# Antibody variants against an IS110-like transposase domain

The target is a protein from Alphaproteobacteria that contains an IS110-like transposase N-terminal domain, and the sequence used may be only part of it. The modelled site spans strands, their adjoining loops and one face of a helix.

Target sequence: MDKNMMIGVDLAKNIFQLHITTMTGALLSKKKLSRDRFKEYMKANEPALVFLEACGSAHYWAETLGEMGHDVKLIAPQYVKPFIKSQKNDVVDAEAIVVAAQRPEMCFVAAKTKE

Starting antibody Fv: VH: EVQLVQSGAEVKKPGSSVKVSCKASGGSFRDLVISWVRQAPGQGLEWMGVIFPLYDYTNYAQKFQGRVTITADESTSTAYMELSSLRSEDTAVYYCARSDVGSDNSLAIQYWGQGTLVTVSS VL: NFMLTQPHSVSESPGKTVTISCTRSSGNVGFYDVQWYQQRPGSAPTTVIYDDNKRPSGVPDRFSGSIDSSSNSASLTISGLKTEDEADYYCQSSGPQPSGTVFGGGTKLTVL

Structure prediction before any mutation:
């Protein structure tokens, strides 16, 4: 029921970046995984609170990870952008997703469908 | 330079508690991740637990859950490990250890303290 | 829970190469970074490999780490063995549970 970790995932085309933290936001690990290895990793992992930027394949992954037992929240891209740290990392960054998700006013996008 | 300096050796009676200190220097203490590892005579390394001082987050190995308490004092840049209900099997060298700031793996130890021998005997 | 299994001891001659294995009992070894620590007699451990195959500053490049997915193991390889390499070596890795970690049982390396 309750989750013991948060995972921000940058759903890039080839390599997914994961920022794995305690529920209080302390960094536990960073990972870079291919699509297939990401799916395998998440299936083996303890159910976690997962944050995705709401773009591209995010709704597919929200459903897929939800079937594995994860609690998935989507964040609109404009709310992630301010937390990206450097020009080289202006592309979405998994840390920025976790930081944005922790804002008290954050309104998450409905995953997959409102139905 | 990064240094972890631990308190001196202790001799304790069964049933009592011990509190080992670990003073960190070189860098920002609140950003550190401090692990505690012990080694019984002639035996291997055994992970006990970890503290993230910035978040006041701790996690303990299941074997020590209920007996170990790890704390940190930012004002003195010192971490503490307290082990209660001591038994002779708790005789060991106790190490504090830390990862580097900004590491991709917070539990990948980069620096070790010198160790503190705790002897539990009647 | 998982275990990391190392050989109890290994030995080899100066100038030769030795490999110390670290076999993970469950979970994919490739998903959890492996560290290696050296402990000389009477001393605290020091880190020789972190994140599977990276060397801290000051560790000579004759120390290398690798991962073998087929055997679900990590390896520490020491080439050009020197007598000062005689020590105990421990692997360390974590699991799917947050912030937990495990050490291998340790391997005593003797340089004859």
């Amino acid at each position: 029921m309750d989750k013991n970790m948060m995972i921000g995932v940058d759903l890039a085309k080839n390599i997914f970046q994961l920022h794995i933290t305690t529920m209080t936001g302390a960094l536990l690990s960073k990972k870079k995984l291919s699509r297939d290895r990401f799916k395998e990793y998440m299936k083996a992992n303890e159910p976690a609170l997962v944050f995705l930027e709401a773009c591209g394949s995010a709704h597919y992954w929200a459903e897929t990870l939800g079937e594995m037992g994860h609690d998935v929240k989507l964040i609109a891209p404009q709310y992630v952008k301010p937390f990206i740290k450097s020009q080289k990392n202006d592309v979405v960054d998994a840390e920025a997703i976790v930081v944005a998700a922790q804002r008290p006013e954050m309104c998450f996008v409905a995953a997959k469908t409102k139905e | 330079e990064v240094q972890l300096v631990q308190s001196g050796a202790e001799v304790k009676k069964p049933g009592s508690s011990v509190k080992v200190s670990c003073k960190a220097s070189g860098g920002s203490f609140r950003d550190l991740v401090i692990s505690w590892v012990r080694q019984a005579p002639g035996q291997g390394l055994e992970w006990m637990g970890v503290i993230f001082p910035l978040y006041d987050y701790t996690n303990y190995a299941q074997k020590f859950q209920g007996r170990v308490t790890i704390t940190a004092d930012e004002s003195t840049s010192t971490a503490y490990m307290e082990l209660s209900s001591l038994r002779s099997e708790d005789t060991a060298v106790y190490y504090c250890a830390r990862s580097d700031v900004g590491s991709d793996n917070s539990l990948a130890i980069q620096y070790w303290g010198q160790g503190t021998l705790v002897t539990v005997s009647s | 829970n998982f275990m990391l299994t190392q050989p109890h001891s290994v030995s080899e001659s100066p100038g030769k190469t030795v490999t110390i294995s670290c076999t993970r009992s469950s979970g994919n070894v490739g998903f959890y970074d492996v560290q290696w620590y050296q402990q000389r007699p009477g001393s605290a451990p020091t880190t020789v490999i972190y994140d599977d195959n990276k060397r801290p500053s000051g560790v000579p490049d004759r120390f290398s780490g690798s991962i073998d997915s087929s055997s679900n193991s990590a390896s520490l390889t020491i080439s050009g063995l020197k007598t000062e390499d005689e020590a105990d070596y421990y692997c360390q890795s974590s699991g799917p549970q947050p912030s937990g970690t495990v050490f291998g049982g340790g391997t005593k390396l003797t340089v004859l």

Antibody residues are marked heavy or light and numbered sequentially along each chain. All structures are computed models, and all binding effects are predicted from them rather than measured.

## Trial 1: light Phe31Tyr/Pro96Tyr

Tyrosines enter CDR-L1 and CDR-L3. The starting design has no reliable placement on the target, so the original contacts are unknown. The variant's predicted binding is weaker than that of the start, which remains the running best. Its placement is also uncertain, leaving the loss unexplained.

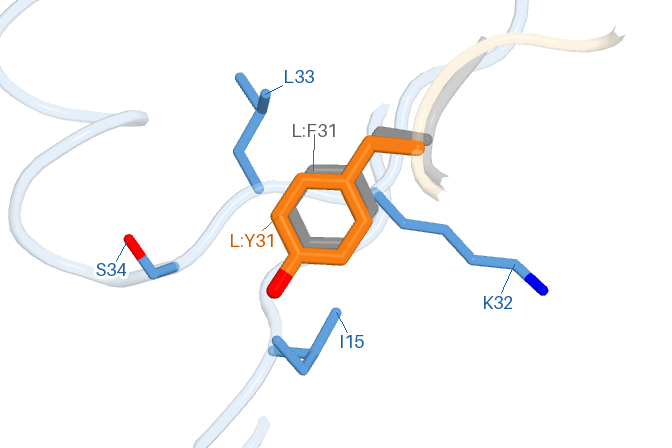
Light Phe31Tyr near target Ile15, Lys32, Leu33 and Ser34, with the old binder laid onto the new pose, the old side chain gray, the new one orange and target residues blue. Throughout, dashed lines are the polar contacts of just the one model drawn; some don't hold up in repeat predictions, and the text doesn't count them.

## Trial 2: heavy Ser106Pro/light Gly100Lys

These mutations alter CDR-H3 and CDR-L3, again at residues with no known contacts. Predicted affinity increases, and both are carried forward. Heavy Pro106 rests against target Leu27 and Leu28, while light Lys100 makes no consistent contact. Proline may offer the leucines a nonpolar surface and stiffen the loop, although neither mutation is tested alone.

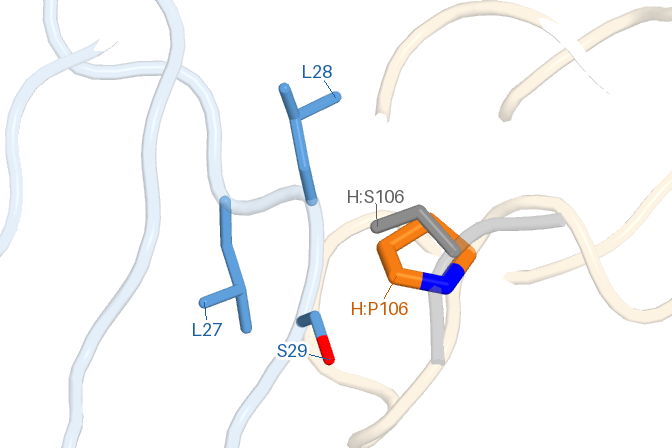
Heavy Ser106Pro beside target Leu27, Leu28 and Ser29.

## Trial 3: heavy Val101Ala/light Phe31Gln

Heavy Val101 in CDR-H3 grazes target Leu27. Light Phe31 makes a backbone hydrogen bond to target Lys31 and lies against target Leu33, Arg37, Glu40 and Tyr41. The prediction marks this pair as a far worse binder, and it is dropped. No dependable pose emerges. Lost nonpolar surface at either position could contribute.

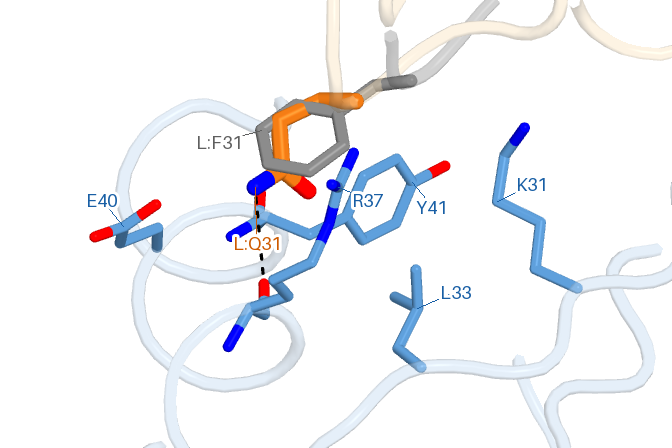
Light Phe31Gln among target Lys31, Leu33, Arg37, Glu40 and Tyr41.

## Trial 4: light Ser99Val

Light Ser99 in CDR-L3 sits against target Leu28. With valine, modelled binding is weaker than that of the running best, so serine stays. The new contacts are unresolved. Although valine is a natural partner for leucine, its branched side chain may fit this loop poorly.

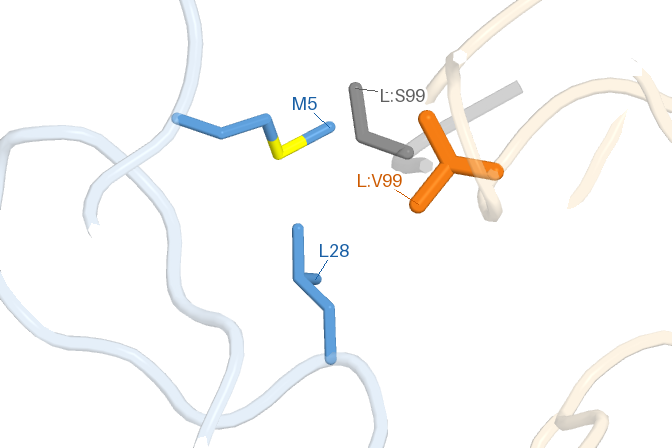
Light Ser99Val with target Met5 and Leu28.

## Trial 5: heavy Pro106Phe/light Pro96Arg

Heavy Pro106 contacts target Leu27 and Leu28, and light Pro96 brushes target Met5, Asn45 and Glu46. Computed affinity falls sharply, and both prolines are retained. The variant cannot be placed reliably. Added bulk or altered loop shape may be responsible, at either position.

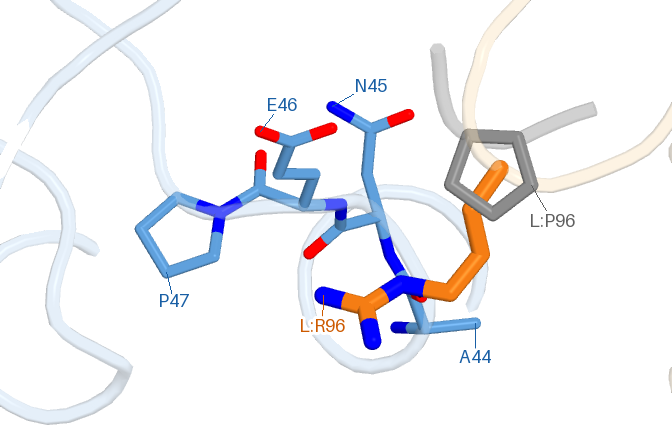
Light Pro96Arg near target Ala44, Asn45, Glu46 and Pro47.

## Trial 6: heavy Asp104Thr

Heavy Asp104 in CDR-H3 holds target Lys30 through a salt bridge and a hydrogen bond between backbones. The threonine variant is expected to be a worse binder and is set aside. Its pose is uncertain, but a neutral side chain cannot form the salt bridge, which probably accounts for the loss.

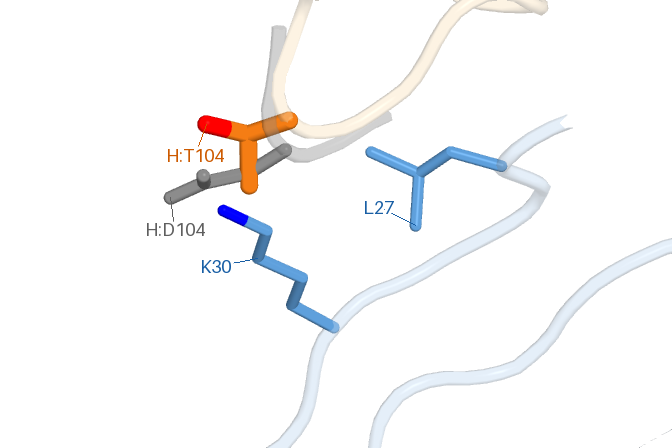
Heavy Asp104Thr with target Leu27 and Lys30.

## Trial 7: heavy Asp104Tyr

The same aspartate, paired with target Lys30, now becomes tyrosine. Predicted binding is far weaker than that of the running best, so aspartate remains. No contacts can be assigned. Tyrosine also removes the charge, and its large ring may additionally disturb the backbone pairing.

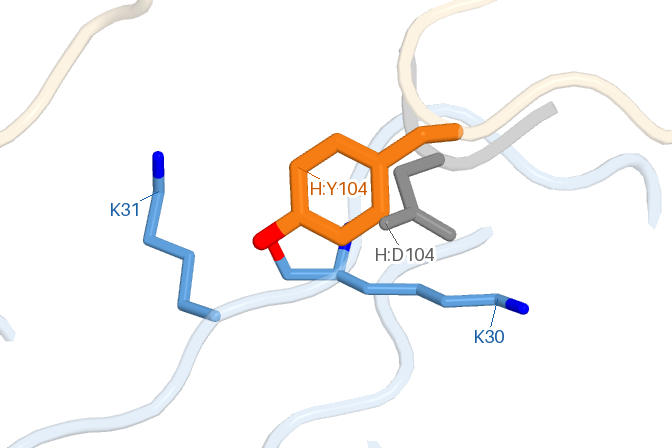
Heavy Asp104Tyr with target Lys30 and Lys31.

## Trial 8: heavy Pro106Tyr/light Phe31Arg

Heavy Pro106 meets target Leu27 and Leu28, while light Phe31 covers target Leu33 and the helix face. Predicted affinity decreases greatly, and neither mutation is kept. Without a reliable pose, explanations are tentative: tyrosine may crowd the leucines, or arginine may repel target Lys31 and Arg37.

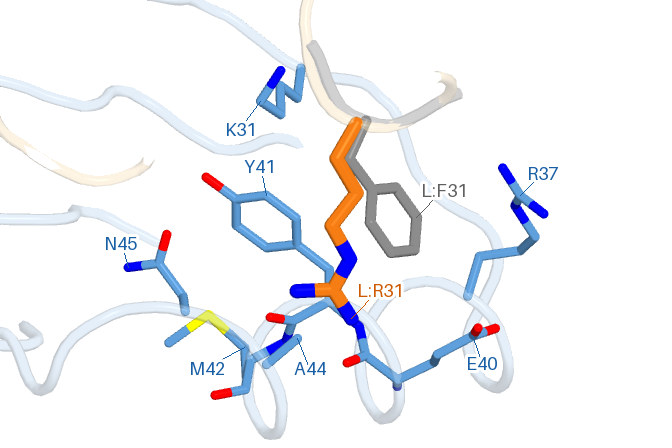
Light Phe31Arg, laid onto the earlier pose, near target Lys31, Arg37, Glu40 and Tyr41.

## Trial 9: light Phe31Glu

Light Phe31, which touches target Lys31, Leu33, Arg37, Glu40 and Tyr41, changes alone. The glutamate variant is computed to be a far worse binder and is discarded. It has no well-defined pose. Despite the basic residues nearby, a carboxylate may be costly to bury here or may approach target Glu40 too closely.

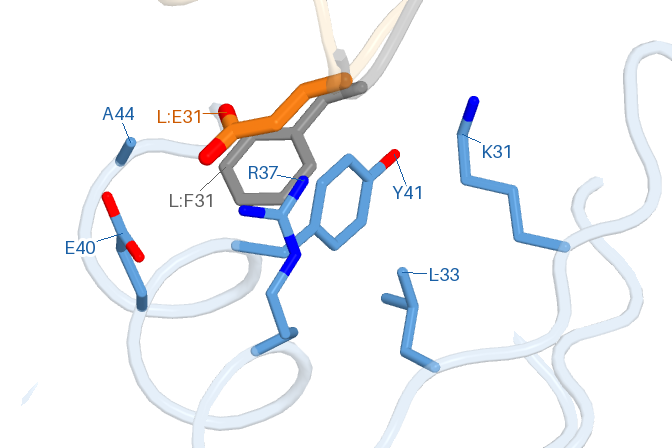
Light Phe31Glu, laid onto the earlier pose, near target Lys31, Leu33, Arg37, Glu40 and Tyr41.

## Trial 10: heavy Gly102Tyr/light Pro98Ser

Heavy Gly102 in CDR-H3 lightly contacts target Leu27, and light Pro98 in CDR-L3 nestles against target Met5, Ile20 and Leu28. Modelled binding is much weaker than that of the running best, which stands. The new interface is unresolved. Serine may suit the hydrophobic patch poorly, or tyrosine may not fit where glycine does.

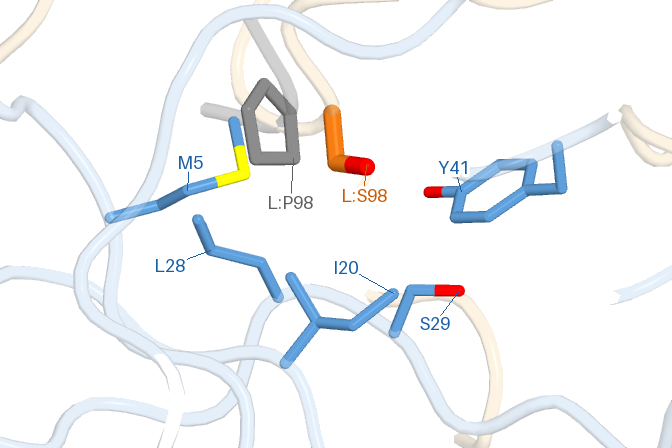
Light Pro98Ser with target Met5, Ile20, Leu28, Ser29 and Tyr41.

## Trial 11: heavy Tyr55Glu/light Phe31Ser

Heavy Tyr55 in CDR-H2 lies against target Gly25 and Ala26, and light Phe31 against target Leu33 and the helix. Predicted affinity increases greatly, and both mutations join the running best.

Heavy Glu55 still touches target Ala26. Light Ser31 keeps the backbone hydrogen bond to target Lys31 but loses the ring's packing. Elsewhere, light framework Ser69 gains a hydrogen bond to target Arg37, and light Pro98 reaches target Asn45. Replacing two rings with polar groups may let the antibody settle differently, though this trial cannot divide the credit.

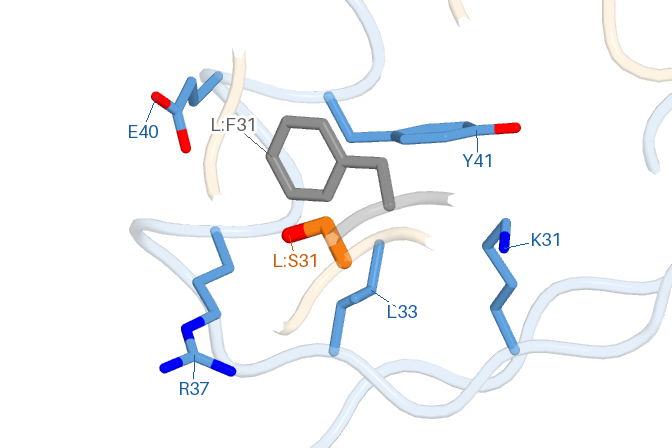
Light Phe31Ser among target Lys31, Leu33, Arg37, Glu40 and Tyr41.

## Trial 12: heavy Glu55Ile/light Gly95Glu

Heavy Glu55 contacts target Ala26, and light Gly95 in CDR-L3 just reaches target Asn45. The pair is predicted to give a far worse binder and is not retained. Its placement is unreliable. Possible causes are the lost polar group in CDR-H2 and crowding where glycine sat.

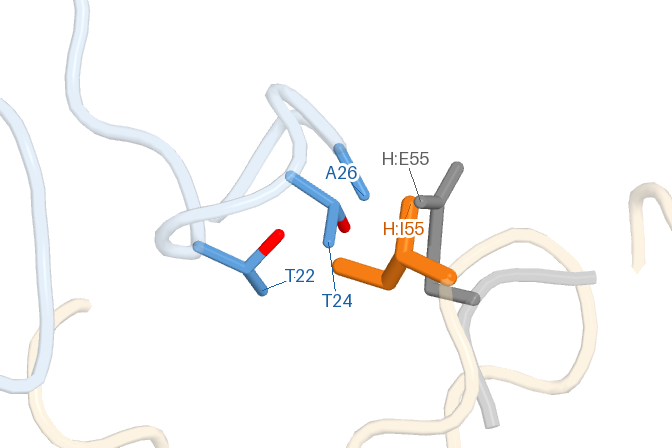
Heavy Glu55Ile, laid onto the earlier pose, near target Thr22, Thr24 and Ala26.

## Trial 13: heavy Glu55Tyr

Heavy Glu55, against target Ala26, reverts to tyrosine while light Ser31 remains. Computed binding is far weaker than that of the running best, so glutamate stays. Although no clear pose results, this single mutation shows that light Ser31 does not sustain the earlier gain alone. The target loop around Thr24 may prefer a flexible hydrogen-bond acceptor to a bulky, largely nonpolar group.

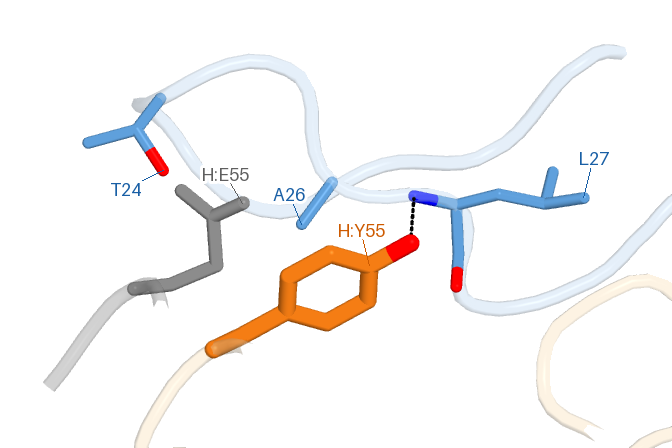
Heavy Glu55Tyr with target Thr24, Ala26 and Leu27.

## Trial 14: light Tyr32Trp

Light Tyr32 in CDR-L1 leans on target Tyr41. Expected affinity drops steeply with tryptophan, and tyrosine is kept. The variant's contacts are undetermined. Both residues are aromatic, so the larger ring system or the missing hydroxyl may be the cause.

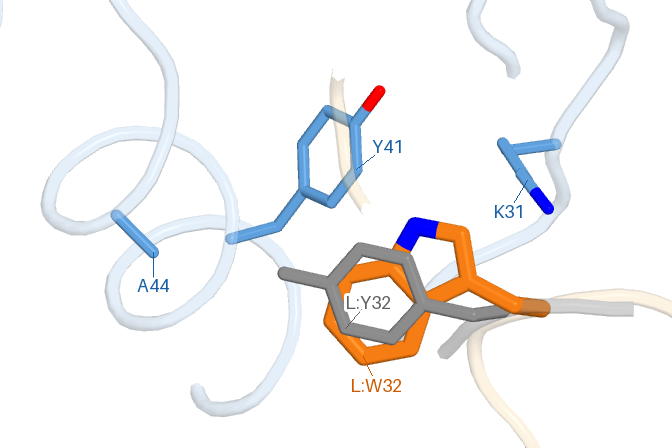
Light Tyr32Trp with target Lys31, Tyr41 and Ala44.

## Trial 15: heavy Pro106Met

In the running best, heavy Pro106 touches target Leu28. The methionine variant is predicted to be a better binder and is adopted. Heavy Met106 contacts both target Leu27 and Leu28 and forms a hydrogen bond between backbones with the latter. Its flexible side chain probably conforms to the leucines, and its backbone NH, which proline lacks, may permit the new bond.

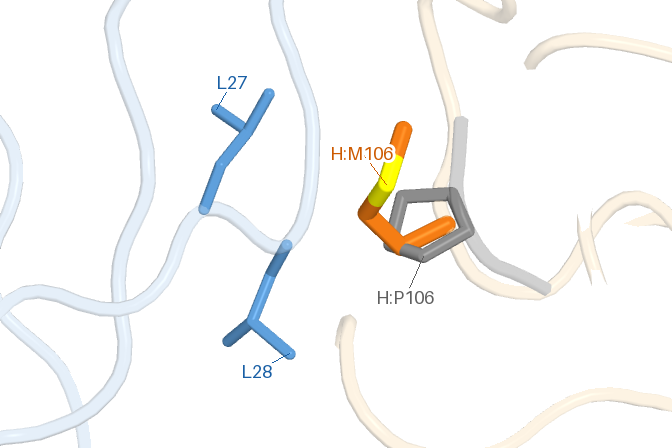
Heavy Pro106Met with target Leu27 and Leu28.

## The final design and the target's preferences

The best design overall carries heavy Tyr55Glu/Ser106Met and light Phe31Ser/Gly100Lys. Its predicted binding is far stronger than that of the start, and its interface is modelled with moderate confidence.

Final sequence: VH: EVQLVQSGAEVKKPGSSVKVSCKASGGSFRDLVISWVRQAPGQGLEWMGVIFPLEDYTNYAQKFQGRVTITADESTSTAYMELSSLRSEDTAVYYCARSDVGSDNMLAIQYWGQGTLVTVSS VL: NFMLTQPHSVSESPGKTVTISCTRSSGNVGSYDVQWYQQRPGSAPTTVIYDDNKRPSGVPDRFSGSIDSSSNSASLTISGLKTEDEADYYCQSSGPQPSKTVFGGGTKLTVL

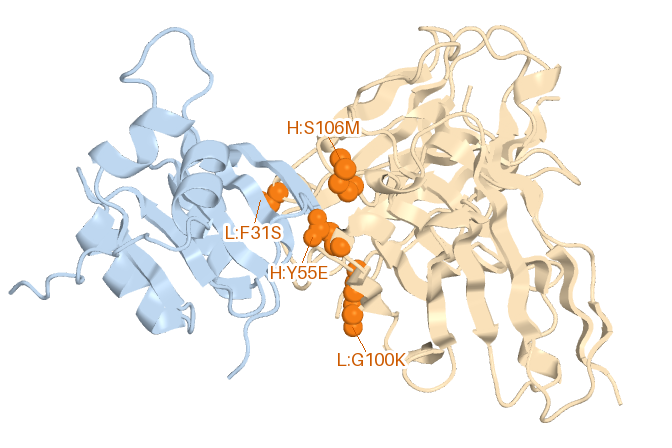
The final complex, with the target pale blue, the binder pale orange and side chains that differ from the start as orange spheres.

In the heavy chain, the predictions favor a CDR-H3 that pairs with the target backbone, with a flexible hydrophobic residue at 106 against target Leu27 and Leu28 and an acidic one at 104 against target Lys30. They also favor heavy Glu55, which hydrogen-bonds to target Thr24 in the final model. Heavy Phe52 and Tyr57 add aromatic contacts but are untested.

In the light chain, they favor Tyr32 against target Tyr41 and a small serine at 99 beside target Leu28. Light Pro98 on the hydrophobic patch and a small polar residue at light 31 belong to the preferred arrangement, although their support comes from paired mutations.

The predictions disfavor removing the charge at heavy 104, tyrosine at heavy 55, glutamate at light 31, and enlarging light 32 or 99. Aromatic residues at heavy 106 and replacements of heavy Gly102 or light Gly95 and Pro96 also warrant caution, though each appears only alongside another mutation.